# Designing a minibinder for a GyrI-like domain

The surface this binder covers takes in two helical stretches of the target, the strands beside them and several loops, mixing hydrophobic patches with charged side chains. The target is a GyrI-like small molecule binding domain-containing protein from Phyllobacteriaceae.

Target sequence: MCLMCETAAPAFGEFGMTERPSEELRGVFWEGSHEEAAAGAVRAMLKRVQAHCGAGKASLWDGPIVGVSWSTGPGRFRTFVGIESATVGTATDAGLETLTLPGHRYATAWHGAEDGDVVERYGRMIEWIRMAGHARSPDGPHHREEYPRESDFDATPVLRLMLPVT

The starting binder has 80 residues, with four helices and a C-terminal tail: MKTYEEKMAKFIEIYNKKYGKNVKSTEELIVALSKLTDEELDEIVEEARREDGEFDAKDAKRVVQIVKAVRLNVPAHFVR

All structures and outcomes here are computed, and none is confirmed by experiment. Each round mutates the baseline, the best design so far, and is compared with it.

## Ile66Tyr and Ala76Phe

Problem: Do Ile66Tyr and Ala76Phe help the binder stick to the target?

Solution: No, predicted binding is far worse. In helix 4, Tyr66 keeps isoleucine's contacts with target His34, Glu35 and Ala38 and adds a hydrogen bond to Glu35. In the tail, Phe76 leaves target His34 for Ala38 and Val119. The binder shifts, and its Glu27 loses a salt bridge to target Arg76. The rings may be too bulky, though neither can be blamed alone.

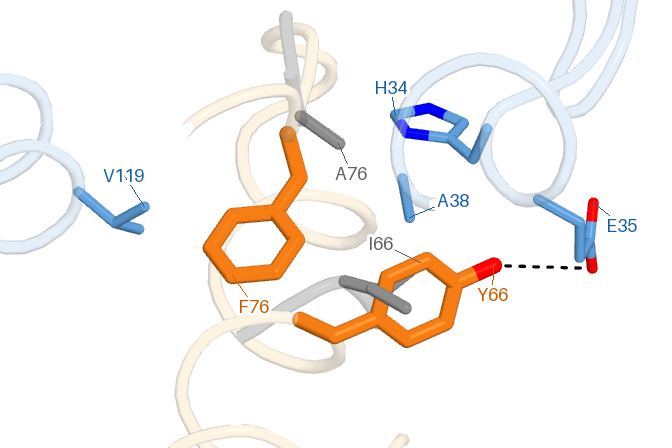
Ile66Tyr and Ala76Phe near target His34, Glu35, Ala38 and Val119, with old side chains gray, new ones orange and target residues blue. Throughout, dashed lines are the polar contacts of just the one model drawn; a bond that most other predictions lack is treated as absent in the text.

## Ala69Tyr and Ala76Leu

Problem: How is binding affected by Ala69Tyr with Ala76Leu?

Solution: Very negatively, by prediction. Tyr69 in helix 4 still rests on target Val119, while Leu76 trades target His34 for Ala38. Binder Arg62 loses its salt bridge to target Glu35, and binder His77 its backbone hydrogen bond to target Arg43. Either enlarged side chain could be crowding the fit.

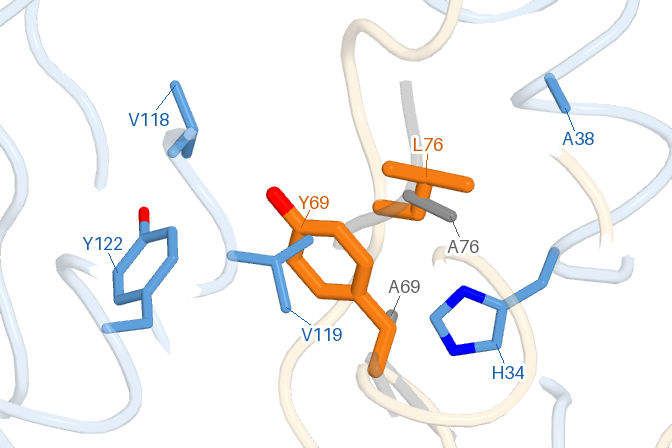
Ala69Tyr and Ala76Leu with target His34, Ala38, Val119 and Tyr122.

## Lys61Arg

Problem: In which direction does Lys61Arg push binding?

Solution: Upward, in the model. This helix 4 position stays positive and has no lasting contact with the target before or after, so contacts do not explain the gain. Arg61 joins the baseline.

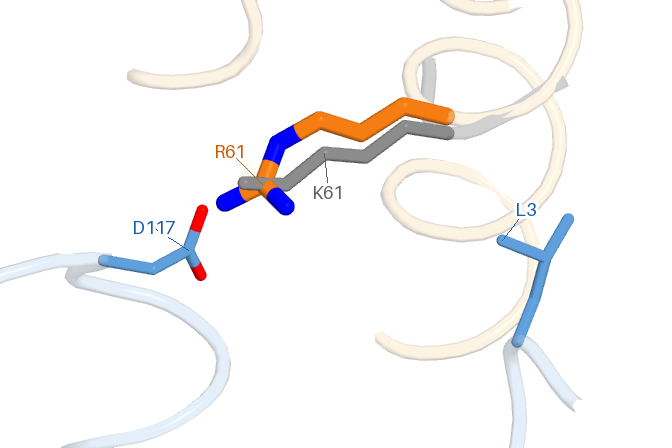
Lys61Arg with target Leu3 and Asp117.

## Gln65Tyr

Problem: Does Gln65Tyr weaken or strengthen the association?

Solution: It is predicted to do neither. In helix 4, glutamine's hydrogen bond to target Asp117 gives way to a ring lying against Asp117 and Val119, while binder Ala69 loses touch with Val119. The exchanges may cancel. Gln65 stays.

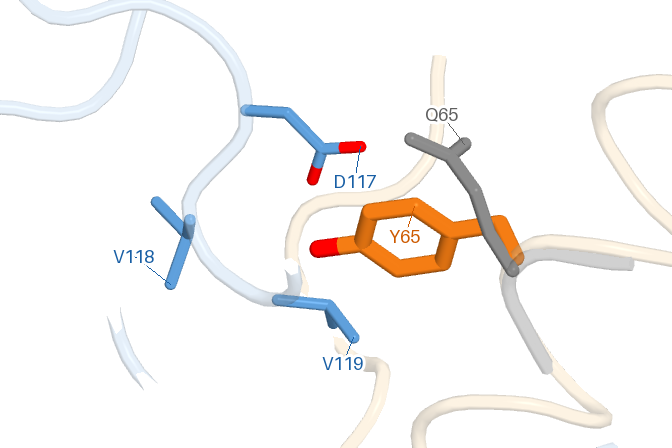
Gln65Tyr beside target Asp117, Val118 and Val119.

## Arg80Ser

Problem: What would you expect from Arg80Ser?

Solution: Expect roughly unchanged binding. The terminal arginine hydrogen-bonds to the backbone of target Phe153 and Ala155, but sits near the similarly charged target Arg43. Serine forms no stable contact, so relief from repulsion may offset the lost bonds. Arg80 stays.

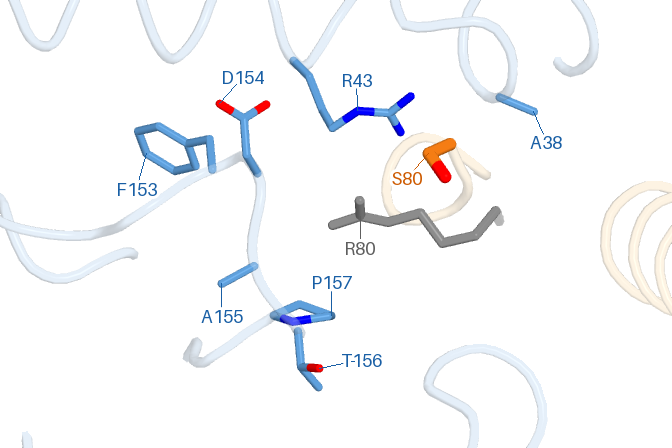
Arg80Ser with target Arg43, Phe153, Asp154 and Ala155.

## Ile30Lys

Problem: Is it correct that Ile30Lys outperforms the baseline?

Solution: Incorrect; its computed binding is far weaker. Ile30 in helix 2 has no regular target partner, whereas lysine forms a salt bridge with target Glu35. Yet binder Thr26 comes off Glu35, and binder Glu27 stops packing against target Ser33 and Arg76. The new charge pair seems to come at the cost of seating helix 2.

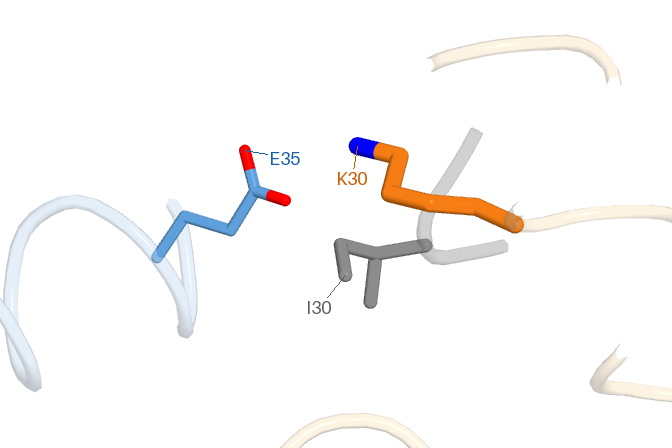
Ile30Lys and target Glu35.

## Glu27Ala and Arg71Leu

Problem: Would Glu27Ala with Arg71Leu make the binder hold on better?

Solution: No, predicted binding falls sharply, and the binder cannot be placed reliably. Alanine removes the helix 2 carboxylate that pairs with target Arg76, while Arg71 in helix 4 only grazes target Met4 in the baseline. The missing salt bridge is a plausible cause, but the mutations are not separated.

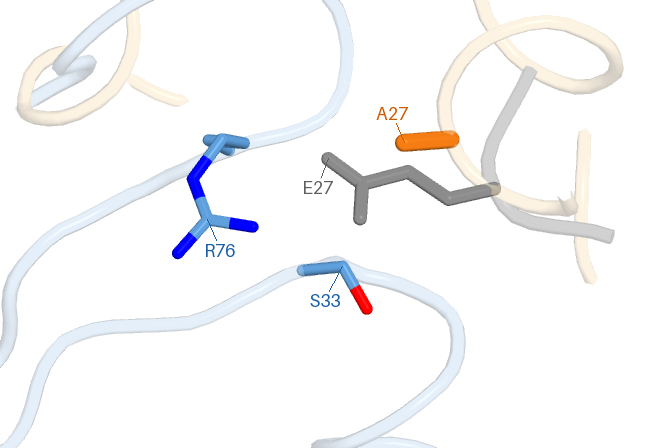
Glu27Ala, overlaid on the baseline's pose, with target Ser33 and Arg76.

## Ile66His

Problem: What does Ile66His do to binding?

Solution: It lowers it, by prediction. Isoleucine sits against target His34 and Ala38; histidine touches His34 and Glu35 instead. Binder Leu72 and Asn73 lose their backbone hydrogen bonds to target Arg136, although Asn73 finds other partners. Together with the tyrosine variant, this suggests that a branched aliphatic side chain fits here better than a polar ring.

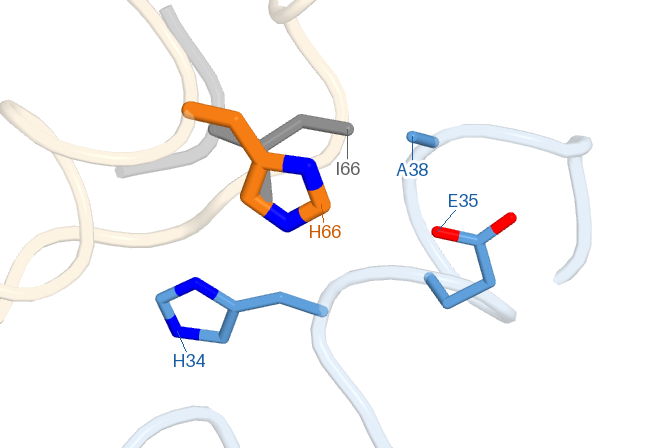
Ile66His among target His34, Glu35 and Ala38.

## Asp38Glu

Problem: Which way does Asp38Glu move binding?

Solution: Nowhere; predicted binding stays put. The longer acid in helix 3 gives up aspartate's contact with target Met4, which apparently matters little. Asp38 stays.

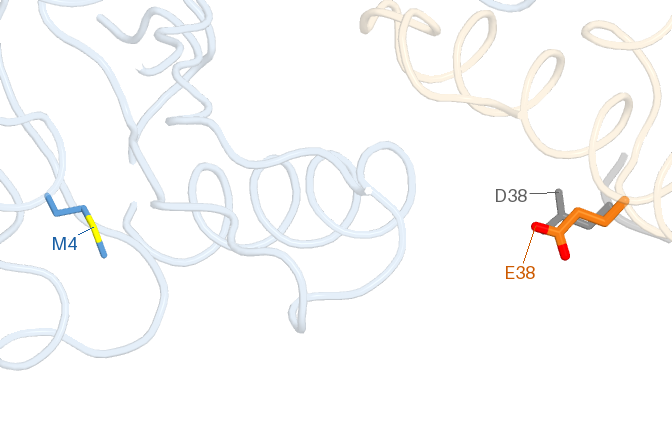
Asp38Glu near target Met4.

## Glu27Leu and Leu72Asn

Problem: Do Glu27Leu and Leu72Asn weaken or strengthen the association?

Solution: They weaken it in the model. Leu27 touches target Gly75 and Arg76 but cannot form a salt bridge. At the end of helix 4, Asn72 keeps the contact with target Ile126 and the backbone bond to Arg136, but loses Gly123. Either the lost charge pair or a polar group on a hydrophobic patch could be responsible.

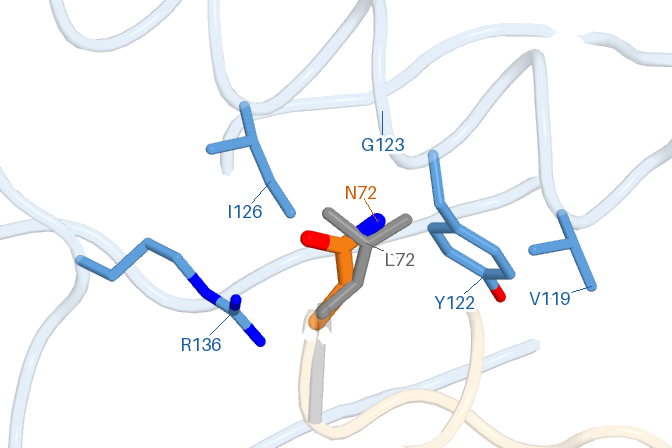
Leu72Asn with target Tyr122, Gly123, Ile126 and Arg136.

## Ala76Pro and His77Asn

Problem: What should we expect from Ala76Pro with His77Asn?

Solution: Expect stronger binding, probably. Where alanine touches only target His34, proline nestles against His34, Ala37 and Ala38. Asn77 keeps the contact with target Val42 and the backbone bond to Arg43, but drops histidine's contact with Ala37 and its hydrogen bonds to Glu145 and Tyr147. Proline may stiffen the tail while filling a shallow site, though the credit belongs to the pair. Both enter the baseline.

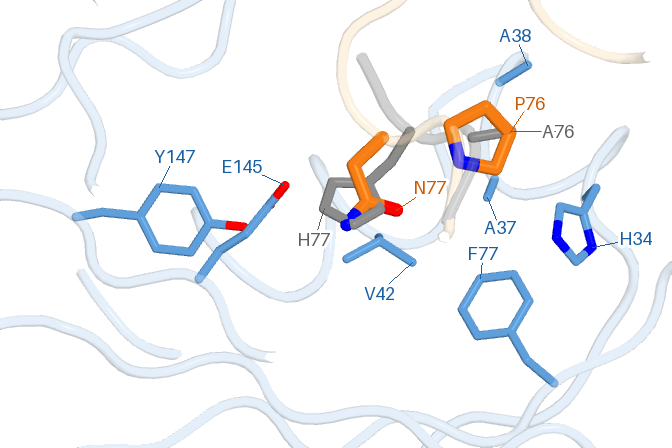
Ala76Pro and His77Asn with target His34, Ala37, Ala38, Val42, Glu145 and Tyr147.

## Ile30Tyr

Problem: Is it fair to say that Ile30Tyr beats the baseline?

Solution: No, it is predicted to underperform. Both residues merely brush target Glu35, but binder Thr26 and Glu27 lose the same packing as with lysine. Isoleucine may be supporting helix 2 in a way neither replacement can.

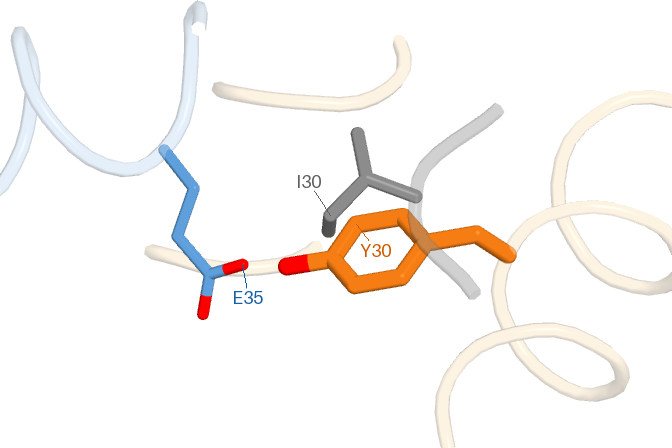
Ile30Tyr and target Glu35.

## Lys35Glu

Problem: Does Lys35Glu make the binder stick better?

Solution: No, predicted binding stays roughly where it is. Neither residue at this helix 2 position engages the target. Binder Arg62 loses its salt bridge to target Glu35, and binder Gln65 its hydrogen bond to target Asp117, at no evident cost. Lys35 stays.

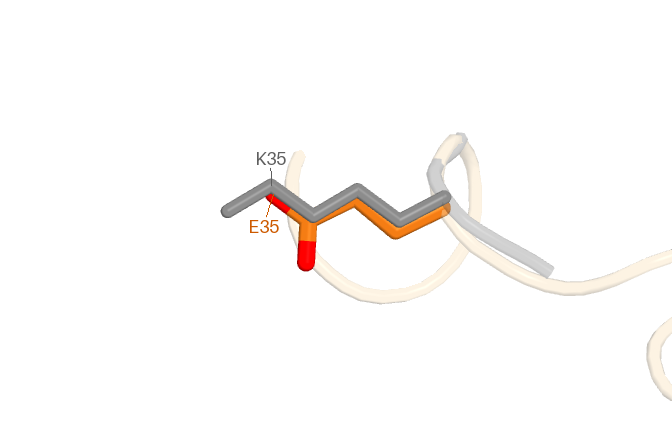
Lys35Glu, with no target residue close enough to draw.

## Lys18Arg

Problem: How is binding affected by Lys18Arg?

Solution: It isn't, really, as modelled. This helix 1 position keeps its charge and lies away from the target. Elsewhere, binder Val79 gains a backbone bond to target Arg43, and binder Gln65 loses its bond to target Asp117. Lys18 stays.

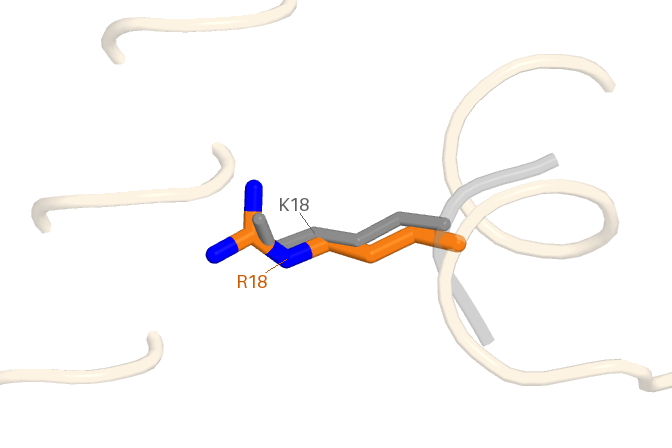
Lys18Arg, with no target residue close enough to draw.

## Lys68Arg

Problem: In which direction does Lys68Arg push binding?

Solution: In neither, by prediction. Both side chains reach from helix 4 to form a salt bridge with target Glu120, so either positive group seems to serve. Lys68 stays.

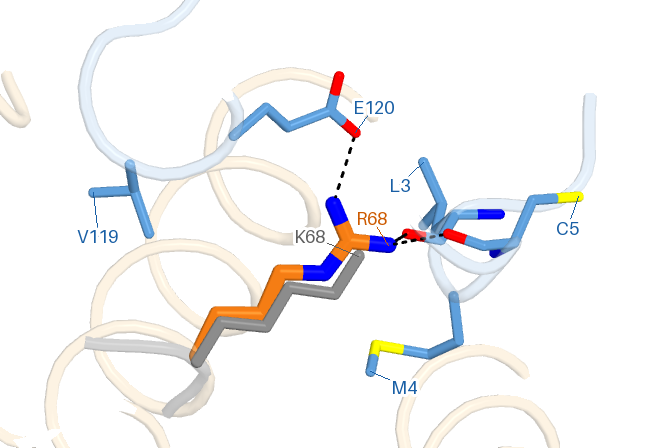
Lys68Arg with target Met4, Val119 and Glu120.

## Tyr4Arg

Problem: Does Tyr4Arg weaken or strengthen the association?

Solution: It is predicted to strengthen it. Tyrosine in helix 1 packs against and hydrogen-bonds to target Glu35, whereas arginine hardly reaches it. Binder Val79 gains a backbone bond to target Arg43, while binder Gln65 lets go of target Asp117. Longer-range attraction to Glu35 may help, but the contacts offer no clear explanation. Arg4 joins the baseline.

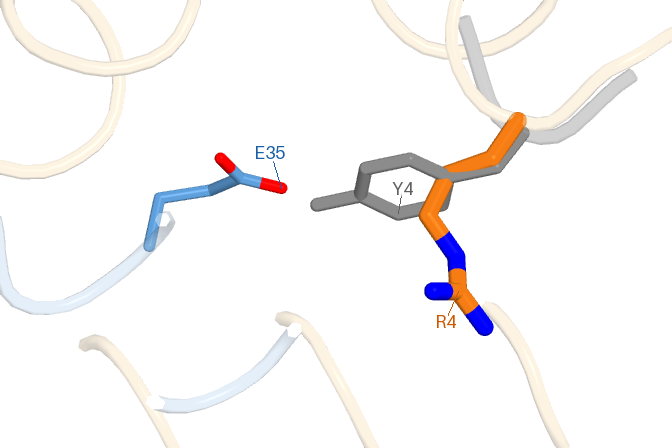
Tyr4Arg and target Glu35.

## The resulting design

The best design carries Tyr4Arg, Lys61Arg, Ala76Pro and His77Asn. Its interface is confidently modelled, and its predicted binding is far better than that of the starting binder.

Final sequence: MKTREEKMAKFIEIYNKKYGKNVKSTEELIVALSKLTDEELDEIVEEARREDGEFDAKDARRVVQIVKAVRLNVPPNFVR

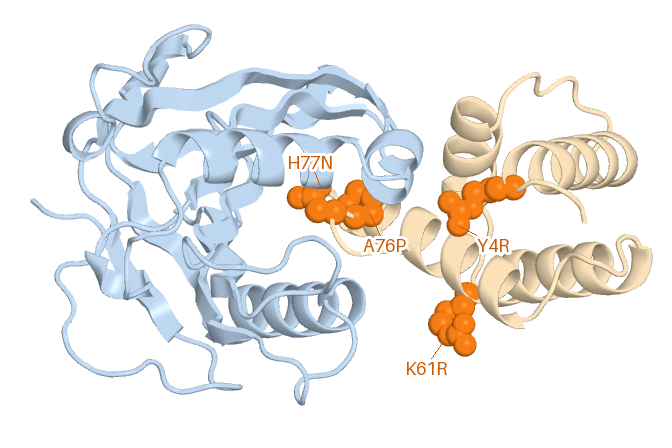
The final complex, with the target pale blue, the binder pale orange and the mutated side chains as orange spheres.

## What this target wants from a binder

The predictions favor an interface carried by helix 4 and the tail, supported by helix 2. They favor an acid at binder position 27 facing target Arg76, isoleucine at 66 against target His34 and Ala38, and leucine at 72 against target Tyr122, Gly123 and Ile126, although 27 and 72 are mutated only in pairs. Lysine or arginine at 68 suits target Glu120.

In the tail, the favored combination is compact Pro76 with Asn77. Binder Phe78, never varied, lies among target Tyr147, Phe153, Pro157 and Leu159, and the tail's backbone hydrogen-bonds to target His34, Arg43 and Arg136. Arginine is also favored at binder positions 4 and 61, for unclear reasons.

The predictions argue against replacing Ile30 with lysine or tyrosine, putting polar rings at 66, and combining bulk at 76 with bulk at 66 or 69. A new hydrogen bond or salt bridge appears to be worth little if it unseats the contacts around it.